Student: The surface this nanobody covers is mostly helical, with a few loop residues, and belongs to an antitoxin Xre/MbcA/ParS-like toxin-binding domain-containing protein from Gammaproteobacteria.

The target is: MMSDMTEEERVQLTQGVLGLLDDWGISGKDQLLLLGLNDAPAREIRQLRENRPLPDIPDVMLRVEHLICIADALRTTYPFSRHMGKLWMNKPNRKFRQRTPAATMVEDGIVGLISVRSYLDCSYSWDITTSVS

The starting binder is: EVQLVESGGGVVQPGGSLRLSCAASGFLFFLYALYWYRQAAGIERELIASISASGRTKYVDSVKGRFTISRDNSENTMYLQMNSLRAEDTGLYYCAAQNVLGFNDDEEDFLYWGQGTLVTVSS

The two are predicted to dock like this:
Amino acid sequence: MMSDMTEEERVQLTQGVLGLLDDWGISGKDQLLLLGLNDAPAREIRQLRENRPLPDIPDVMLRVEHLICIADALRTTYPFSRHMGKLWMNKPNRKFRQRTPAATMVEDGIVGLISVRSYLDCSYSWDITTSVS
Amino acid sequence: EVQLVESGGGVVQPGGSLRLSCAASGFLFFLYALYWYRQAAGIERELIASISASGRTKYVDSVKGRFTISRDNSENTMYLQMNSLRAEDTGLYYCAAQNVLGFNDDEEDFLYWGQGTLVTVSS
């Protein structure tokens, strides 16, 4: 998956993921937690801000894969309004014990990522029938 | 630069089949949701099928069961298999692509578009 990418492509993916988390309103500290980098050396954190790729660590790459799938599912669910995907990410949801999906991902670690992904994989397309929680 | 090039259009009789292709270049194909749109003369362009970056497909009711969207990430190509074609399917078919990670405010809901390929269903 990432093994076939050039360094430049890995940097593009990294910046895309960080930009996605920014757009969802997730703080820089919480982004690191989400990516499994909370204990990363300051050197590695500075490298991300200097347009370097995320470390090629299996746990980090698995979390990136979940984030891509979540973003993809939101794009498919709201194909004409990426604003609706952002709103969904930040609206309290009964399925997550009245937490936002963003908060769930930050607080519950990899299990939170899987939970949000699984919820979206079961949602249907053009006709968003999920009621306000 | 992102480029999308459709091909495979042509003239076919009712009940016939065509396979459209959309060849992509200039981006990380696996990060893009992909779409087929159709435009009949005098009508607004309409979305008819989509395939997400992870391969999840969706169709409008008028093409369900007749059209199949697919993608081959190793070839950077999306396809539309069109079966049981009807006169109402005549139109210009466009592919479109959108980066699933692209939340840049400067590119508000931007879709990259191909130039279209003409499908004519007539006797």

How do they meet?

Tutor: All structures here are predictions, and every outcome is computed from them, not measured. Numbering runs sequentially along each chain, and residues are the binder's unless marked as the target's. In CDR1, L28, F30 and L31 cover target M5, E9, L13 and I68. CDR2 residues 52 to 54 hydrogen-bond to target D72, while CDR3 reaches target G16, V17, R75 and R82.

Student: What do Q98D and V100S do in round 1?

Tutor: They are predicted to be strongly deleterious. D98 forms salt bridges with target R75 and R82, and S100 hydrogen-bonds to target D72. However, the binder shifts, both positions stop packing against target R75, and N99 loses its backbone bond there. The new polar contacts apparently cannot compensate.

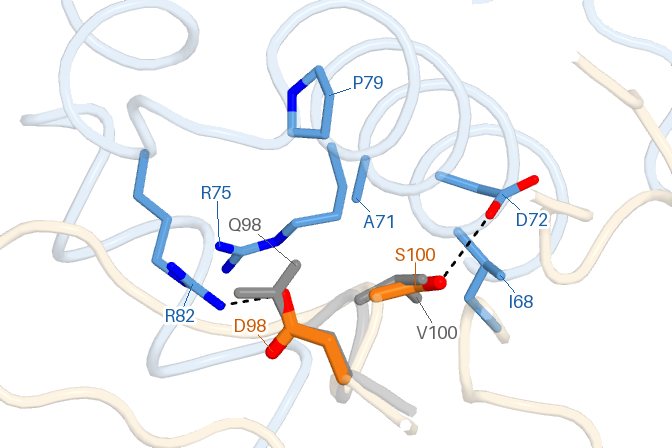
Q98D and V100S near target D72, R75 and R82, with old side chains gray, new ones orange and target residues blue. Throughout, dashed lines are the polar contacts of just the one model drawn; the text counts only contacts that most of the models share.

Student: And N104M with D109Q?

Tutor: The ranking hardly moves, so the parent sequence, our best so far, stays. Position 104 loses its backbone bond to target R82, and Q109 finds no lasting partner. A new salt bridge from R56 to target D121 may offset that.

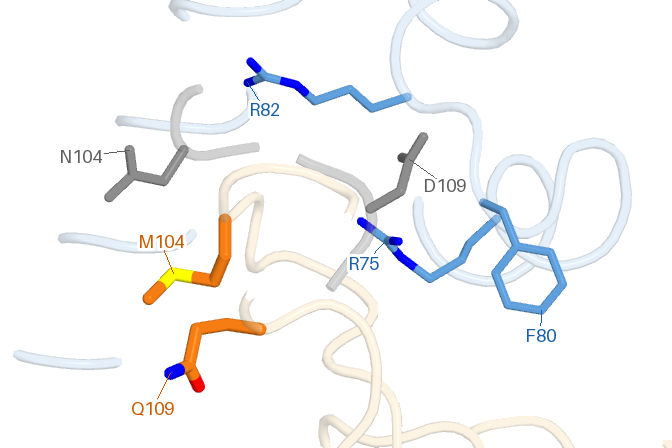
N104M and D109Q with target R75, F80 and R82.

Student: What about S52R and L101F?

Tutor: This pair is predicted to bind worse. R52 trades serine's hydrogen bond to target D72 for a salt bridge and also bonds to target T76, while F101 adds target L20 and A71 to leucine's contacts. These gains leave the decline unexplained.

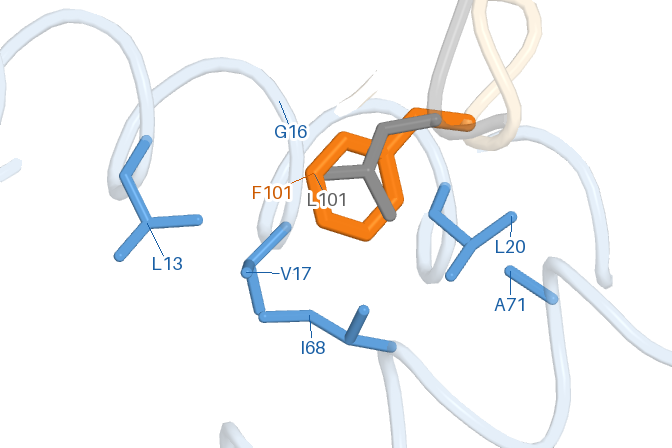
L101F among target G16, V17, L20, I68 and A71.

Student: How do N99D and F103Y fare in round 4?

Tutor: They rank better, and both enter the parent sequence. D99 keeps the backbone bond to target R75. Where phenylalanine only grazes target L20 and R82, tyrosine rests against target D23 and R82, perhaps because its hydroxyl suits charged surroundings. Y35 also gains contact with target F80. Neither substitution can be credited alone.

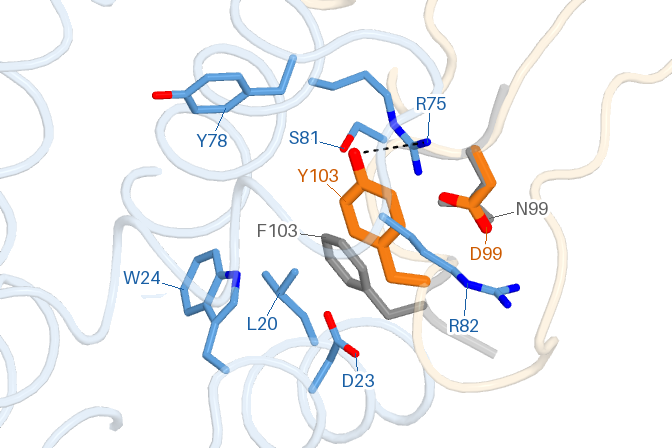
N99D and F103Y beside target D23, R75 and R82.

Student: What happens with S52D and A53K?

Tutor: The calculation strongly disfavors them. In the parent sequence both positions hydrogen-bond to target D72, but now the binder cannot be placed reliably. Repulsion between the new aspartate and that carboxylate is one plausible cause.

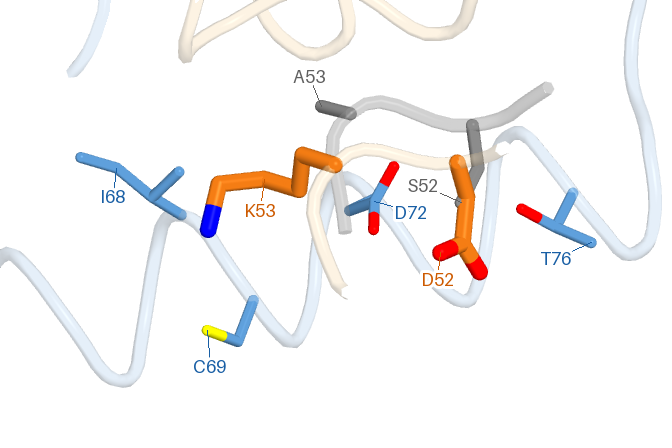
S52D and A53K with target C69, D72 and T76.

Student: And S54M with V100I?

Tutor: These are predicted to be beneficial and are carried forward. M54 gives up serine's side-chain bond to target D72 but keeps the backbone bond and lies against target C69 and D72. I100 retains valine's contacts with target D72 and R75. The binder shifts, and D105 gains a salt bridge to target R82. Extra nonpolar surface at either position may help.

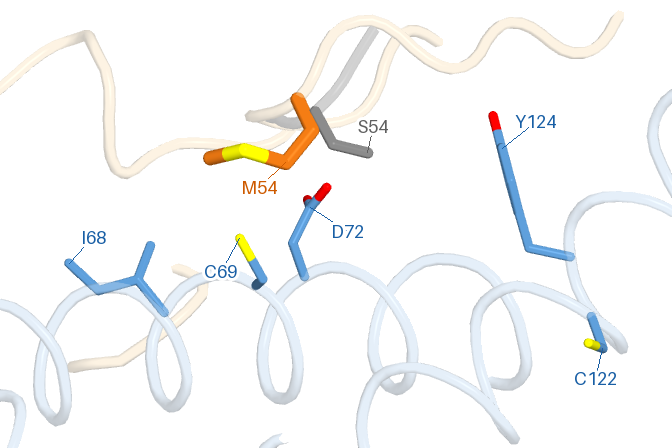
S54M beside target C69 and D72.

Student: Round 7 combines S52M, Y103F, D105L and L111Y. What follows?

Tutor: It ranks worse. M52 touches target R75 and T76 but loses the hydrogen bond to target D72. F103 moves onto target G16, and L105 exchanges the salt bridge for contact with target G19 and D23. Y111 bonds to the backbone of target P79, seemingly too little to repay the lost polar contacts.

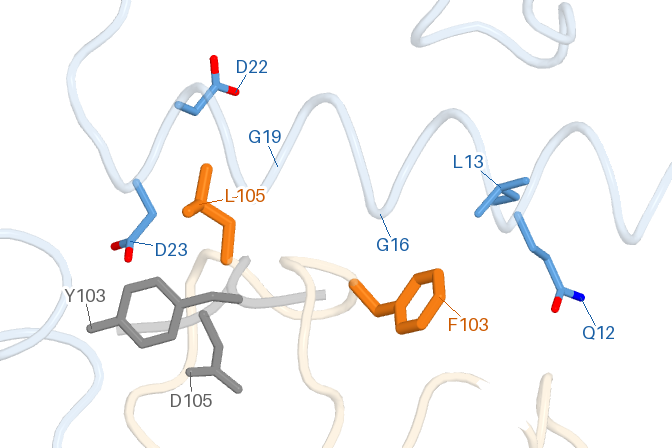
Y103F and D105L near target G16, G19 and D23, with the old binder overlaid on the new pose.

Student: What of I100N with Y103F?

Tutor: Predicted binding is worse. N100 hydrogen-bonds to target D72 and R75 but no longer packs against the former, F103 again meets target G16, and D105 loses its salt bridge. As with serine, a polar side chain at 100 may be a poor exchange for a hydrophobic one.

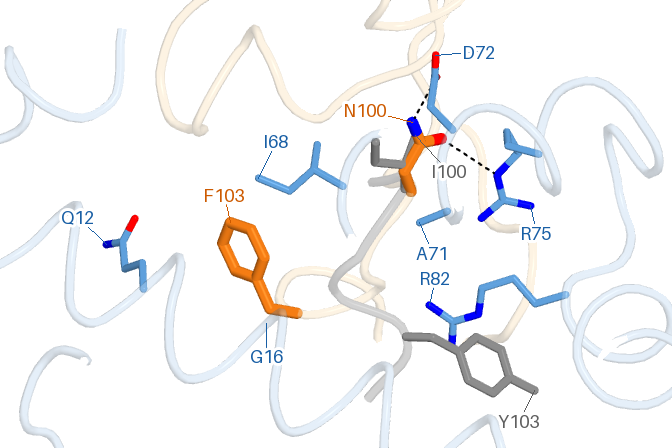
I100N and Y103F with target G16, D72 and R75.

Student: And L101Q with D106E?

Tutor: They rank far worse. Leucine covers target G16, V17 and L20, whereas glutamine reaches only target G16 and G19. Position 106 stays peripheral. The binder shifts and loses bonds to target T76, P79 and R82. Leaving the hydrophobic patch is a likely cost.

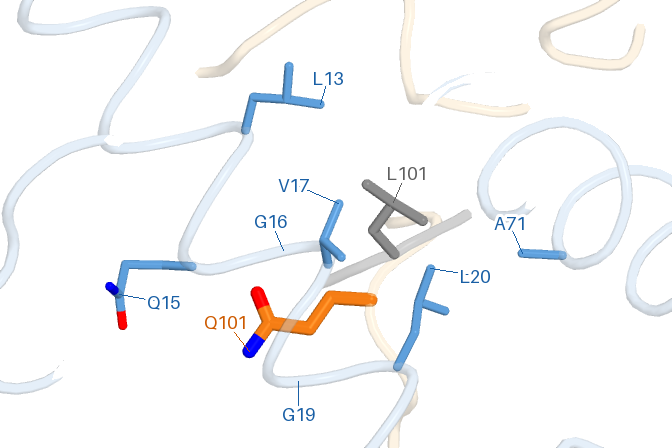
L101Q near target G16, V17, G19 and L20.

Student: How do Y35F and I100L do in round 10?

Tutor: They are strongly disfavored. F35 still meets target F80, and L100 keeps isoleucine's partners while adding target A71 and a backbone bond to target R75. Elsewhere, F30, A53 and Q98 each lose a contact. Leucine's different branching may disturb the fit, though the missing tyrosine hydroxyl could also matter.

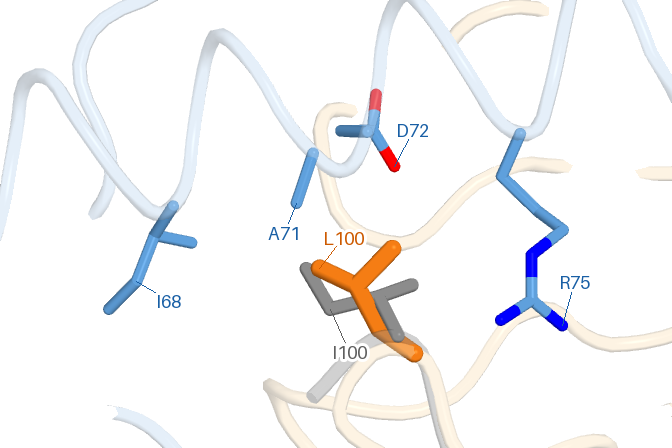
I100L among target A71, D72 and R75.

Student: What about F30M, A33H, D99E and I100L?

Tutor: The set is predicted to be deleterious. Position 30 leaves target M1 and M5 for target W126, and E99 loses the backbone bond to target R75. H33 gains contacts with target D72, R75 and T76, and L100 again adds target A71. Leucine now appears in two disfavored designs, which is suggestive but does not isolate it.

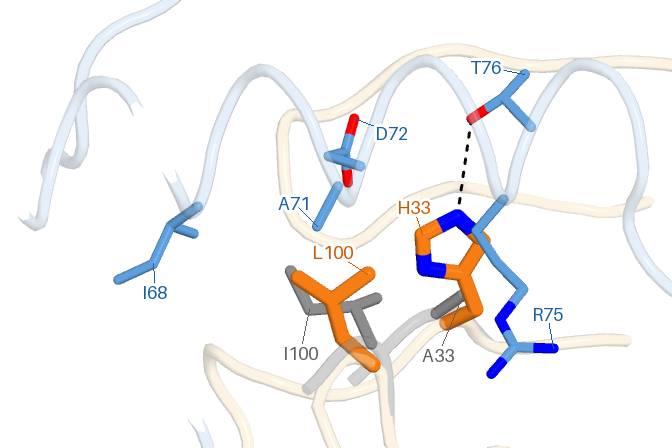
I100L and A33H beside target A71, D72, R75 and T76.

Student: And Y103N with D109V?

Tutor: They come out neutral in the calculation, leaving the parent sequence unchanged. N103, like the tyrosine, only brushes target R82. V109 stays against target F80 but drops a bond to the backbone of target S81. D105 loses its salt bridge too, so that bridge looks dispensable.

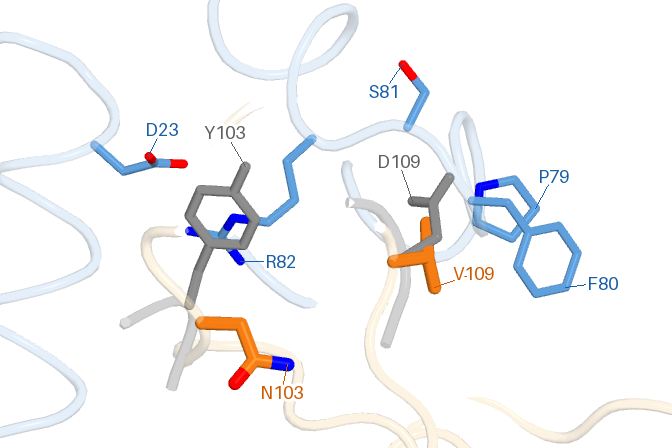
Y103N and D109V near target F80, S81 and R82.

Student: What do R56I and E107Q change?

Tutor: The design ranks about the same and is not kept. I56 gives up a salt bridge to target D121 and packing against target Y124, while Q107 loses a glancing contact with target R82. These contacts seem to contribute little.

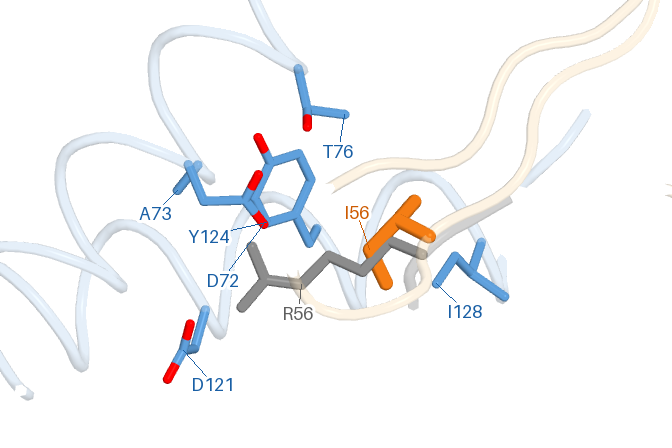
R56I with target T76, D121, Y124 and I128.

Student: Round 14 has S52Y, R56F, Y103D and L111Y. How does it compare?

Tutor: It is predicted to bind far worse. Y52 and F56 both settle against target T76, abandoning target D72 and D121 respectively, and the binder shifts. D103 and Y111 make only faint contacts. Since losing the arginine is tolerated in round 13, I suspect the bulk at 52 or the new negative charge near target D23.

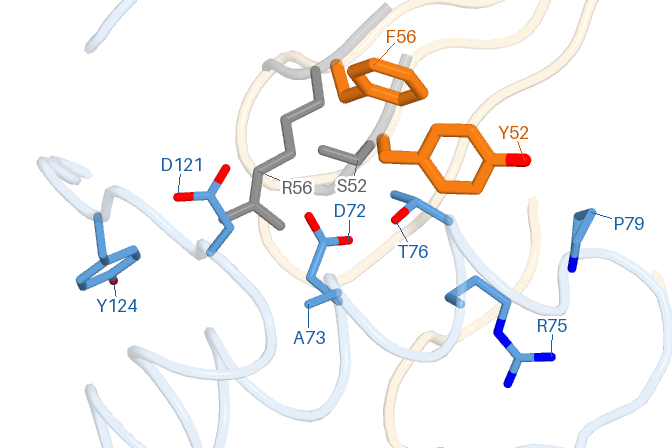
S52Y and R56F near target D72, R75, T76 and D121.

Student: And Q98L with D99N?

Tutor: The predicted effect is neutral, so neither is retained. L98 stays against target R75 and swaps a bond to the backbone of target P79 for contact with target F80. N99 loses its backbone bond to target R75. Nonpolar packing may balance the lost bonds.

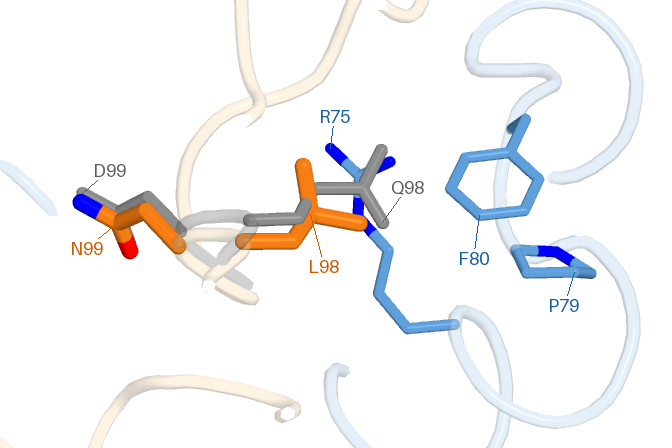
Q98L and D99N beside target R75, P79 and F80.

Student: What comes of D99T, L101D, Y103D and D105S?

Tutor: They rank far worse. No trustworthy arrangement emerges, so the old contacts with target R75, R82 and the patch under L101 cannot be compared with new ones. Burying aspartate against target V17 and L20 would plausibly be costly.

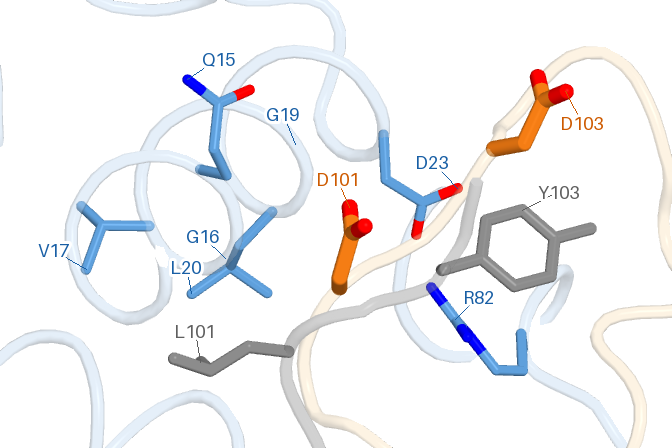
L101D and Y103D with target V17, L20, D23 and R82.

Student: How about Y32H, A33I, Q98I and G102I?

Tutor: The calculation favors them, and all four join the parent sequence. I33 presses against target R75 and T76, where alanine hardly reaches. I98 replaces glutamine's hydrogen bond with packing across target R75, P79 and F80. Unlike glycine, I102 engages target G16 and makes a backbone bond to target R75. Position 32 has no stable contact before or after. The isoleucines may fill space around that arginine, but the binder also shifts, so the credit stays with the group.

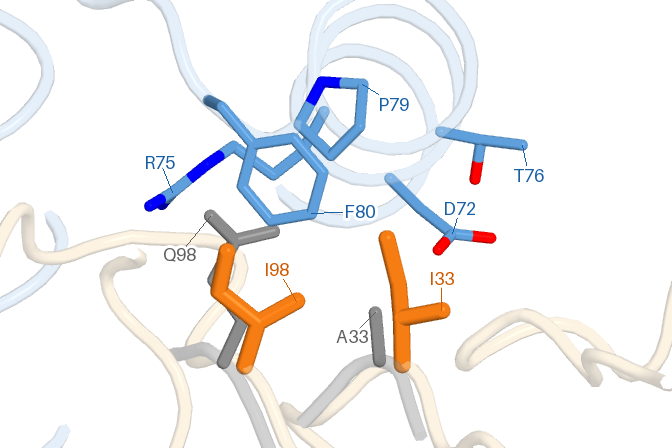
A33I and Q98I against target R75, T76, P79 and F80.

Student: And K58N, D99N, D105E and F110Q?

Tutor: Together they are predicted to be neutral and are not adopted. Position 58 remains without a steady partner, N99 keeps the backbone bond, and E105 loses the salt bridge to target R82. Q110 trades packing against target F80 for a hydrogen bond to target R75, possibly an even exchange.

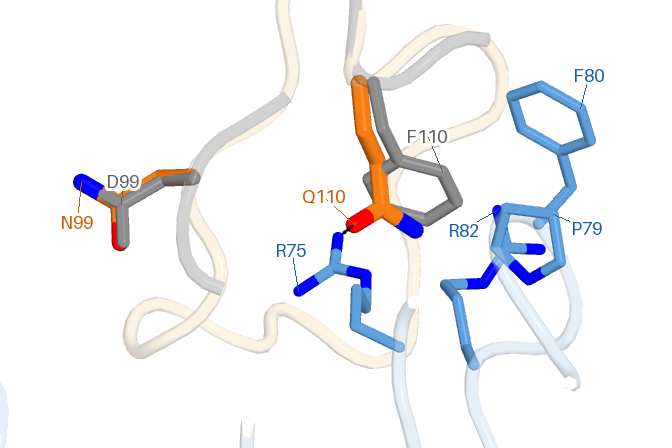
F110Q and D99N near target R75, F80 and R82.

Student: Which design is best overall?

Tutor: The one from round 17, which ranks far better than the start and has a confidently predicted interface. It carries Y32H, A33I, S54M, Q98I, N99D, V100I, G102I and F103Y.

Its sequence is: EVQLVESGGGVVQPGGSLRLSCAASGFLFFLHILYWYRQAAGIERELIASISAMGRTKYVDSVKGRFTISRDNSENTMYLQMNSLRAEDTGLYYCAAIDILIYNDDEEDFLYWGQGTLVTVSS

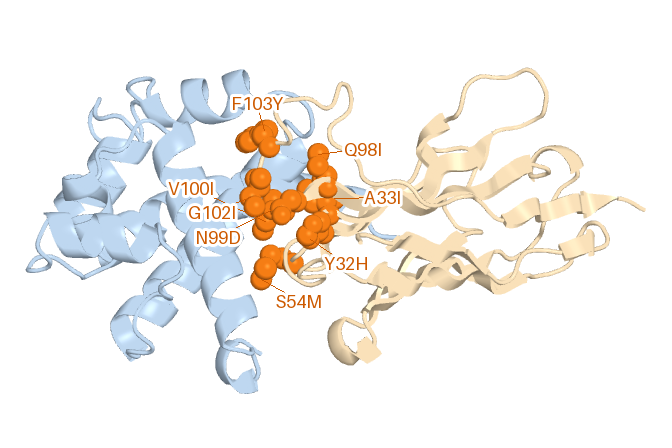
The final complex, with the target pale blue, the binder pale orange and side chains that differ from the start as orange spheres.

Student: So what does this target want from a binder?

Tutor: The predictions favor hydrophobic packing around target D72 and R75, with hydrogen bonds to both preserved. That means a small serine at 52, backbone bonds from 53 and 54, methionine at 54, and isoleucines at 33, 98, 100 and 102. Leucine at 101 suits the surface around target G16, while L28, F30 and L31 cover the patch around target M5 and L13. Positions 56, 107 and 109 appear tolerant.

Substitutions always come in groups here, so individual preferences are inferences. Still, the calculation disfavors designs with large or charged residues at 52, polar residues or leucine at 100, and polar, charged or aromatic replacements at 101, even when they add salt bridges or hydrogen bonds.